Substitutions in a nanobody designed against an Oscillatoria UspA domain

The target was a UspA domain-containing protein from Oscillatoria: MAEILLVLTNPYGYEKALHLAFEEAKQADSLFRVTFIIDPEALDDLMRDLGENGWLGIGSRRSLQISMMEGYRALATDILEEVTRRAVSLGIAVKTEVNEEGIRSYLSGLGTPGPEKIFVSGSHALGPLIQTLDCPLEWLPED

The starting binder was a nanobody (VHH) of 113 residues: EVQLVESGGGVVQPGGSLRLSCVASRINFDLLIAAWYRQTPGNQRDWLATILSDGTTYYADSVKGRFTVSRDNAKNTVYLQMNSLRPEDTALYYCRDLYSNYWGQGTLVTVSS

Structure prediction before any mutation:
């Protein structure tokens, strides 16, 4: 069975991408996989940016990172539960996953043959990173 | 989509005080980690303060002791209390959600005699 993969990274901006991916999966009668990625490099970059602007000490940086990771996990869980409910209501077979290794590592680890179609959704700020990926995907930015 | 609305800016004399508000909607406020930034024309946005979901706070050295960030979960609001204001505090002040990287529209603070 062909597989459609949707990668989400923005917990507050994904509805357009989710809608499009559901329609694609429904039309193709495909297995649908939705992975929420919590990217440790993106989080490290944010912590570095806050530190470079003049103040965030090592202990404060660690505390913030821990709190953000916990929040991302909670948000991802809620989102993926809603995705599952919507898939069931549409008769679509779906698998969901939270991934904490990052988008480049995750996509590199996909087998061959990989998914028939890959959608990636995230903040517009992620665009430069997405353009560096050597993987055929459809980029759906949403803030 | 996330919505953050800043308010409370205005004109104040040096040494004065202002309290800025950031009302958040369409977001899980209990998990919100919010930060305040400011920007002057032609410059990068400067981080000022961050408040975690549990109320823990962090401050930039430039405002430590003068500014206080707080939150009221019942009102879905984050505050920035600014005391002992100086002319160099004149800027457009922004509230930011660190998860979605959404920025509010900003509220202007002018410190001038």
């Amino acid at each position: 069975m062909a597989e459609i993969l949707l990668v989400l990274t923005n917990p507050y901006g994904y509805e357009k991408a989710l809608h499009l991916a559901f329609e694609e999966a429904k039309q193709a009668d495909s297995l649908f996989r939705v992975t929420f990625i919590i990217d440790p490099e993106a989080l490290d970059d944010l912590m570095r940016d806050l530190g470079e602007n003049g103040w965030l000490g090592i202990g404060s940086r660690r505390s913030l990172q821990i709190s953000m990771m916990e929040g991302y996990r909670a948000l991802a869980t809620d989102i993926l539960e809603e995705v599952t409910r919507r898939a069931v209501s549409l008769g679509i077979a779906v698998k969901t996953e939270v991934n904490e290794e990052g988008i480049r590592s995750y996509l590199s680890g996909l087998g061959t043959p990989g998914p028939e179609k890959i959608f990636v959704s995230g903040s517009h700020a992620l665009g430069p990173l997405i353009q560096t990926l050597d993987c055929p995907l459809e980029w759906l930015p949403e803030d | 989509e996330v919505q953050l609305v800043e308010s409370g800016g205005g004109v104040v004399q040096p040494g004065g005080s202002l309290r800025l508000s950031c009302v958040a909607s369409r977001i899980n406020f209990d998990l919100l980690i919010a930060a305040w930034y400011r920007q002057t024309p032609g410059n990068q946005r400067d981080w000022l303060a961050t408040i975690l979901s549990d109320g823990t706070t962090y401050y930039a050295d430039s405002v430590k002791g003068r500014f206080t960030v707080s939150r009221d979960n019942a009102k879905n609001t984050v505050y920035l209390q600014m005391n002992s204001l100086r002319p160099e505090d004149t800027a457009l002040y922004y509230c930011r959600d660190l998860y979605s990287n959404y920025w509010g529209q900003g509220t202007l603070v002018t410190v001038s005699s």

The site on the target was largely helical. Its helical portions ran from Leu46 to Asp78 and included Leu50, Leu64, Met68, Gly71, Tyr72 and Leu75, while loops supplied Asn10, Pro11, Tyr12, Trp55, Leu56, Glu142 and Asp143. Numbering is sequential along each chain and follows no antibody scheme.

All structures and outcomes here were computed, and none was measured. Each trial made one substitution in the running best, which at first was the starting nanobody, a design that could not be placed on the target with confidence.

Trial 1 was R26Y, in CDR1, and the variant was predicted to bind worse than the running best. A flexible, positively charged side chain gave way to a neutral aromatic ring. Neither version had a reliable position on the target, so no contact could account for the loss. Arg26 stayed.

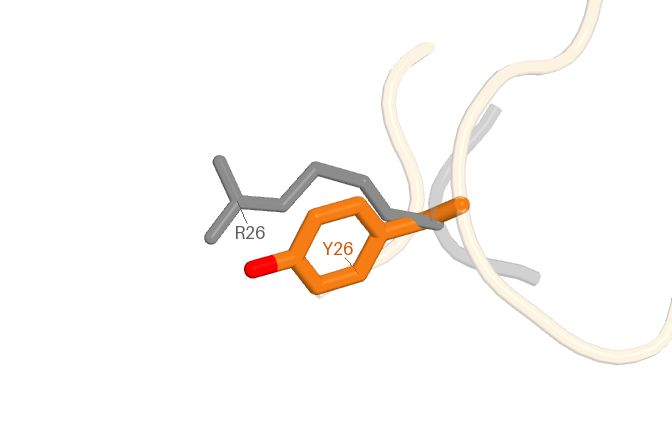
R26Y, with the old binder laid onto the new pose and no target residue near enough to draw; close-ups show the old side chain in gray, the new one in orange and target residues in blue. In every panel, a dashed line is a polar contact in that particular model; the text follows the consensus of the predictions, so the two can differ.

In trial 2, Y58V in CDR2 was computed to be about neutral for binding. The tyrosine had no trustworthy contacts to compare against, and the smaller, branched valine made no consistent contact with the target. With nothing gained, the binder kept Tyr58.

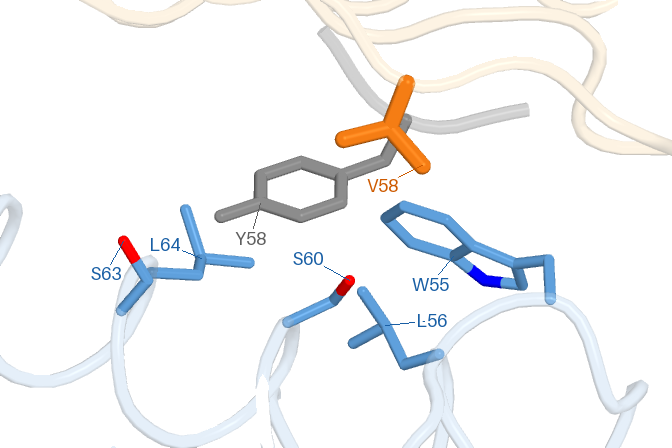
Y58V, with target residues Trp55, Leu56, Ser60, Ser63 and Leu64.

Trial 3, L98M in CDR3, seemed to hurt predicted binding. Methionine preserves the hydrophobic character of leucine but is unbranched and more flexible. Shape may therefore have mattered here, although the binder's placement was uncertain with either residue. The substitution was dropped.

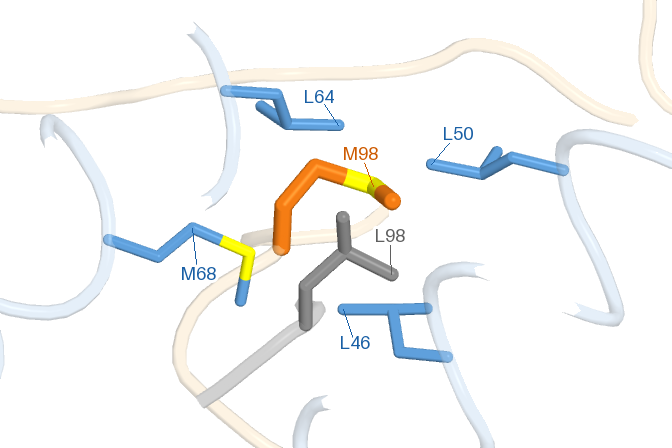
L98M, with target residues Leu46, Leu50, Leu64 and Met68.

For trial 4, S100M in CDR3, the prediction was that binding would likely be worse. A small hydroxyl-bearing side chain became a long nonpolar one. The position may have had little room for extra bulk, but there was no dependable complex in which to check that. Ser100 was retained.

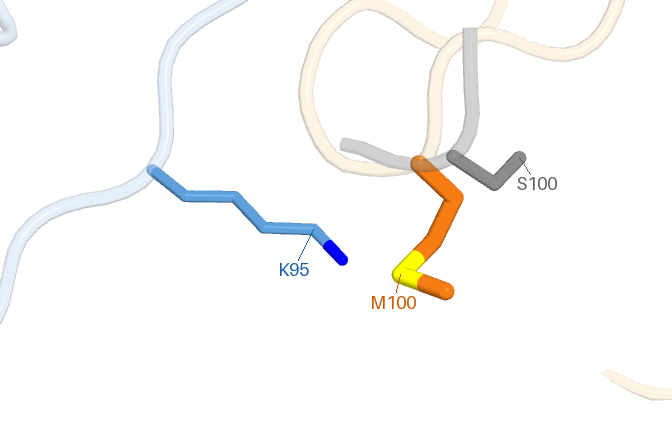
S100M, with the old binder laid onto the new pose and target Lys95 drawn.

Trial 5 looked at L31I in CDR1, and the predicted call was essentially no effect on binding. Leucine and isoleucine have the same size and similar hydrophobicity, differing in where they branch. Moving the branch left the binding mode as unresolved as before, and Leu31 remained.

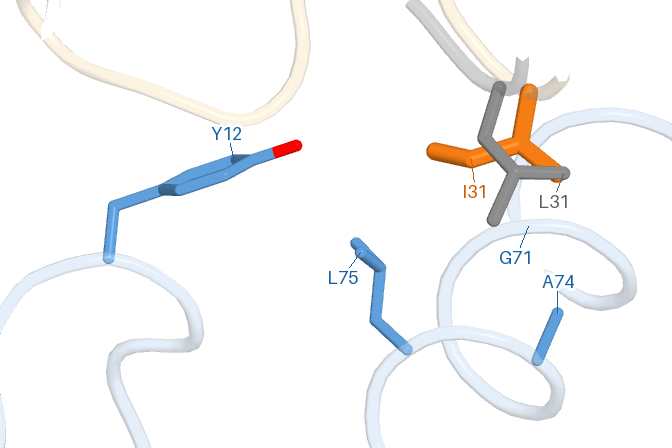
L31I, with target residues Tyr12, Gly71, Ala74 and Leu75.

As modelled in trial 6, L52Y in CDR2 probably impaired recognition of the target. Tyrosine brought a larger, flatter side chain with a polar tip to an aliphatic position. Neither design settled convincingly on the target, which left the cause open. The running best kept Leu52.

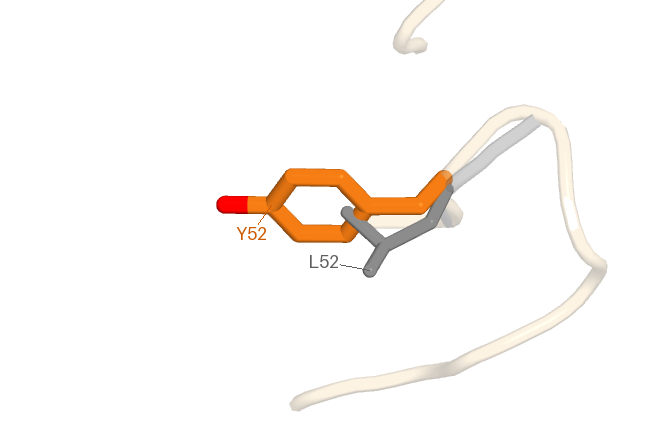
L52Y, with the old binder laid onto the new pose and no target residue close enough to show.

According to the prediction for trial 7, the N28P variant bound worse than the running best. Proline removed both the side-chain amide and the backbone NH from this CDR1 position, and it restricts the shapes a loop can take. Lost hydrogen-bonding capacity was a plausible cause, but the uncertain placement of both designs kept that a guess. Asn28 stayed.

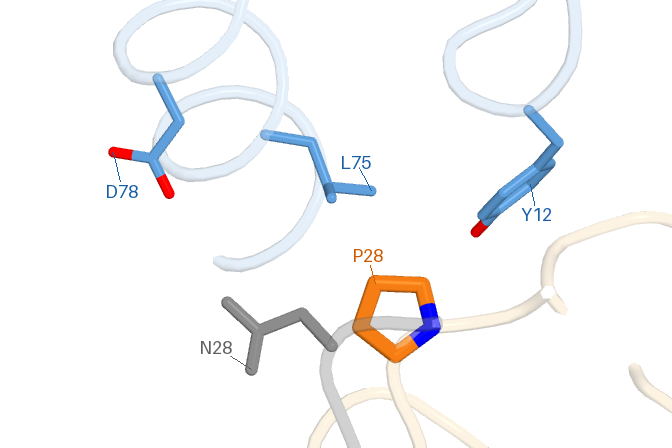
N28P, with target residues Tyr12, Leu75 and Asp78.

In trial 8, R96K at the base of CDR3 was a predicted loss for binding. Lysine keeps the positive charge but lacks the reach of arginine and its flat, hydrogen-bonding guanidinium group. Charge alone was apparently not enough, though there were no reliable contacts to say why. The change was set aside.

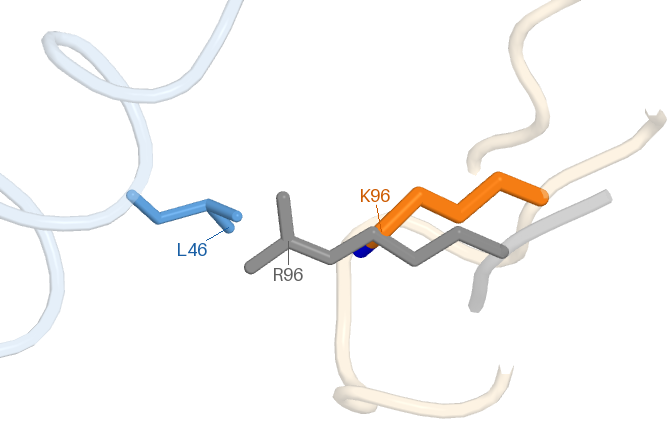
R96K, with target Leu46.

Trial 9, Y99M in CDR3, seemed to help predicted binding. With tyrosine the binder had lacked a well-defined position. Now its Met99 lay against target Met68, Gly71 and Tyr72, with a backbone hydrogen bond to that same Tyr72. Because glycine has no side chain, it can leave a shallow hollow on a helix between larger neighbours. A pliable nonpolar side chain probably fitted the surface around target Gly71 better than a rigid phenol ring did. Y99M was carried forward in the new running best.

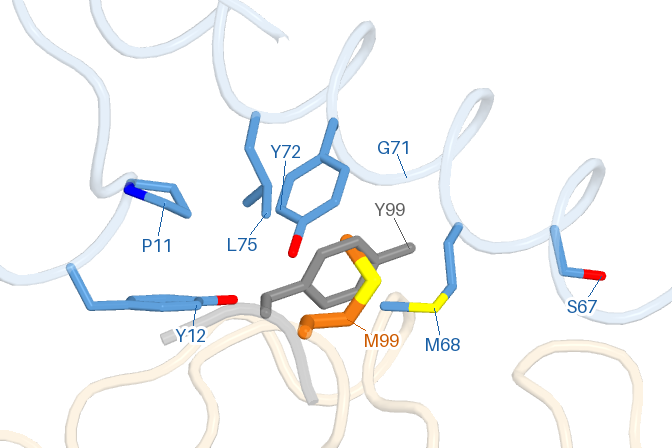
Y99M, with target residues Pro11, Tyr12, Ser67, Met68, Gly71, Tyr72 and Leu75.

For trial 10, M99L at the same position, the prediction was much better binding. Like the methionine, the binder's Leu99 rested against target Met68, Gly71 and Tyr72 and made the backbone hydrogen bond to Tyr72. The contacts that changed were elsewhere. Framework Trp47 of the binder came against target Leu50, binder Ser100 gained a backbone hydrogen bond to target Asn10, and binder Leu98 lost touch with target Leu64.

Since residue 99 kept the same partners, the likely difference was in how well it fitted them. Leucine is compact and has fewer rotatable bonds to immobilize, so it may have filled the hollow at less cost and seated the rest of the nanobody better. The Leu99 design became the running best.

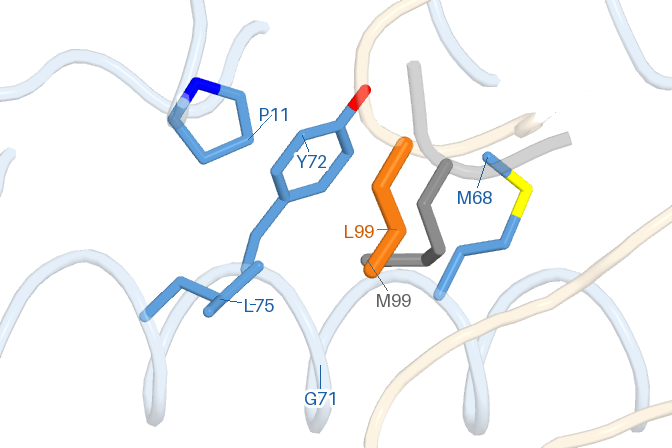
M99L, with target residues Pro11, Met68, Gly71, Tyr72 and Leu75.

Trial 11 looked at S53P in CDR2, and the predicted call was enhanced binding. Neither serine nor proline kept up a contact with the target, so the effect appeared to be indirect. The binder's Trp47 gained contact with target Leu56, its Tyr58 met target Leu64, and its Tyr102 formed a hydrogen bond to target Glu142. In exchange, binder Ile33 parted from target Ser67, and the backbone hydrogen bond between binder Ser100 and target Asn10 disappeared. Proline may have stiffened CDR2 in a shape that presented nearby aromatic side chains to the target's leucines. S53P joined Leu99 in the running best.

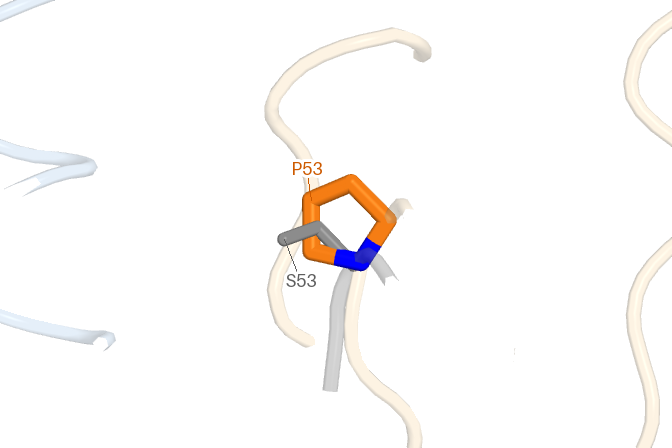
S53P, with no target residue near enough to draw.

As modelled in trial 12, L99N probably impaired recognition of the target severely. In the running best, Leu99 touched target Met68, Gly71, Tyr72 and by now Leu75, and it still had its backbone hydrogen bond to Tyr72. With asparagine the nanobody adopted a different pose, in which residue 99 only grazed target Lys95. Asparagine resembles leucine in outline, but its amide is costly to bury without hydrogen-bonding partners. The result suggested that this patch needed a nonpolar side chain as well as a suitable shape. Leu99 was kept.

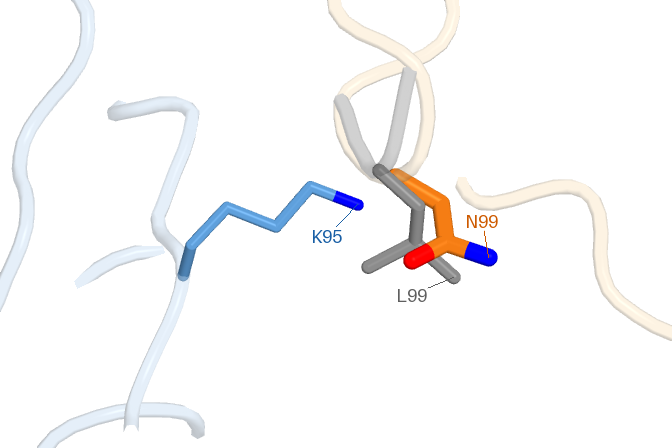
L99N, with the old binder laid onto the new pose and target Lys95 drawn.

In trial 13, the T56I variant was predicted to bind much like the running best. Neither threonine nor isoleucine at this CDR2 position engaged the target in any sustained way. The added hydrophobic surface presumably had nothing to bury itself against, and Thr56 stayed.

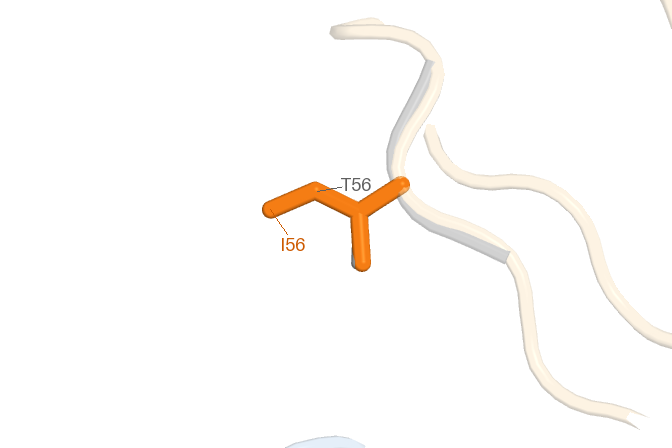
T56I, with no target residue close enough to show.

Trial 14, S100T in CDR3, was a large predicted loss for binding. The binder's Ser100 had sat against Pro11 and Tyr12 in a target loop, whereas the threonine variant could no longer be placed with confidence. Threonine keeps the hydroxyl and adds only a methyl group, but that branch lies next to the backbone, where it could crowd the target loop or distort CDR3 beside Leu99. Together with the earlier loss from methionine, this pointed to a position with little spare room. Ser100 was retained.

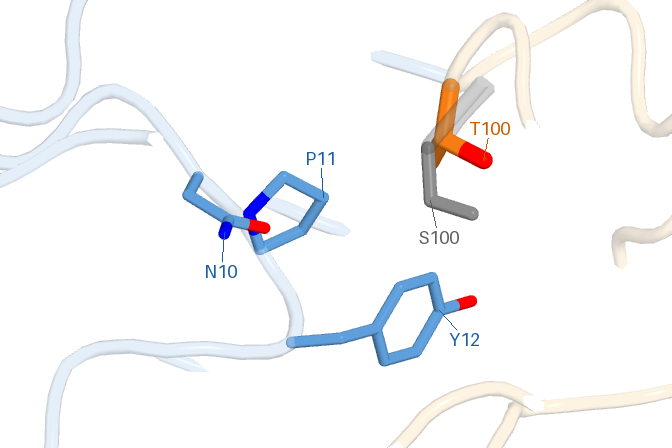
S100T, with target residues Asn10, Pro11 and Tyr12.

Trial 15, N28Y in CDR1, seemed to hurt predicted binding badly. The binder's Asn28 had made a backbone hydrogen bond to target Tyr12 and a hydrogen bond to target Asp78. Tyrosine preserved the backbone bond and leaned on target Leu75, but lost the bond to Asp78. Farther away, binder Ile33 regained target Ser67, while binder Trp47, Tyr58 and Leu98 lost their contacts with target Leu56, Leu64 and Met68, respectively.

A short amide is well suited to donate a hydrogen bond to a carboxylate. The bulky ring probably both gave up that match and nudged the binder away from hydrophobic contacts elsewhere. Asn28 remained in the running best.

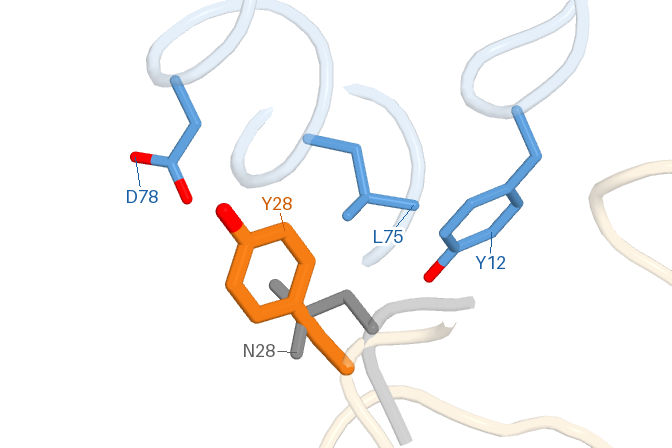
N28Y, with target residues Tyr12, Leu75 and Asp78.

For trial 16, R96K was made again, now alongside Pro53 and Leu99, and the prediction was likely worse binding. The binder's Arg96 had only brushed target Leu46, and lysine had no persistent contact at all. So marginal a contact hardly explained the result. As lysine lost ground in both backgrounds, arginine may have helped to support the conformation of CDR3, and it was kept.

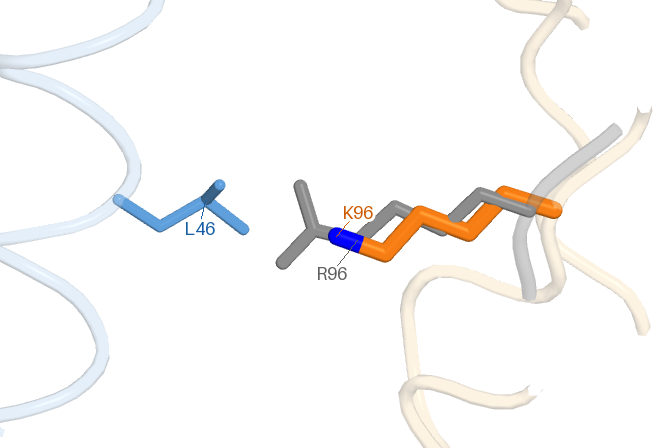
R96K in the binder carrying Pro53 and Leu99, with target Leu46.

The best design overall came from trial 11 and differed from the start by S53P and Y99L, the latter reached by way of methionine. It had a confidently modelled interface and was predicted to bind far better than the starting nanobody.

Its sequence was: EVQLVESGGGVVQPGGSLRLSCVASRINFDLLIAAWYRQTPGNQRDWLATILPDGTTYYADSVKGRFTVSRDNAKNTVYLQMNSLRPEDTALYYCRDLLSNYWGQGTLVTVSS

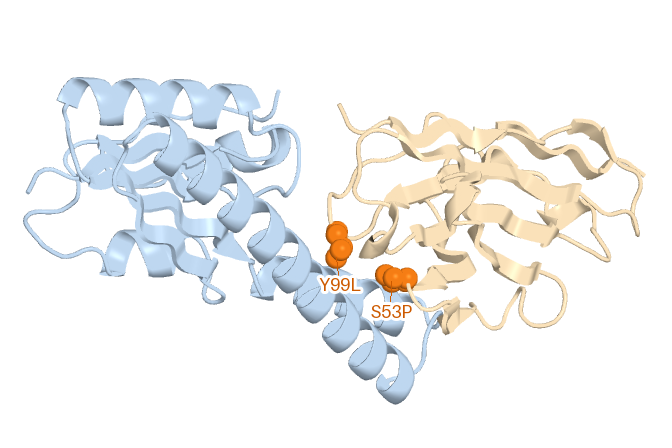
The whole final complex, with the target in pale blue, the binder in pale orange and the changed side chains, Pro53 and Leu99, as orange spheres.

Taken together, the predictions favored a binder that covered the target's hydrophobic helical face and made hydrogen bonds around it. The clearest preference was at binder position 99, against target Met68, Gly71, Tyr72 and Leu75, where leucine did best and methionine beat tyrosine. Beside it, the favored residues were Leu98, against target Leu46 and Met68, and a small Ser100, against target Pro11 and Tyr12. In CDR1, the short polar Asn28 linked the binder to target Tyr12 and Asp78. Proline at binder position 53 and arginine at 96 were preferred despite little or no direct contact.

The rest of the modelled interface was broad. Binder Val2 and Ile27 met target Tyr12, binder Leu31 met target Ala74 and Leu75, and binder Ile33 and Leu52 met target Met68 and Ser67, respectively. Binder Tyr58 lay along target Leu56, Ser60, Ser63 and Leu64, hydrogen-bonding to Ser63, and binder Tyr102 bonded to target Glu142. The framework contributed too, with Trp47 against target Leu50, Trp55 and Leu56, Asp46 against target Trp55, and Gln44 hydrogen-bonded to target Asn53. These positions were either untested or varied only before the pose was well defined, so their side-chain preferences remained less certain.

The predictions argued against a polar amide or a tyrosine at binder position 99, methionine or even threonine at 100, and tyrosine or proline at 28. They also disfavored lysine at 96 and, in the starting background, methionine at 98 and tyrosine at 26 or 52. What they favored most was a compact aliphatic side chain over target Gly71, with the small polar residues at binder positions 28 and 100 left in place.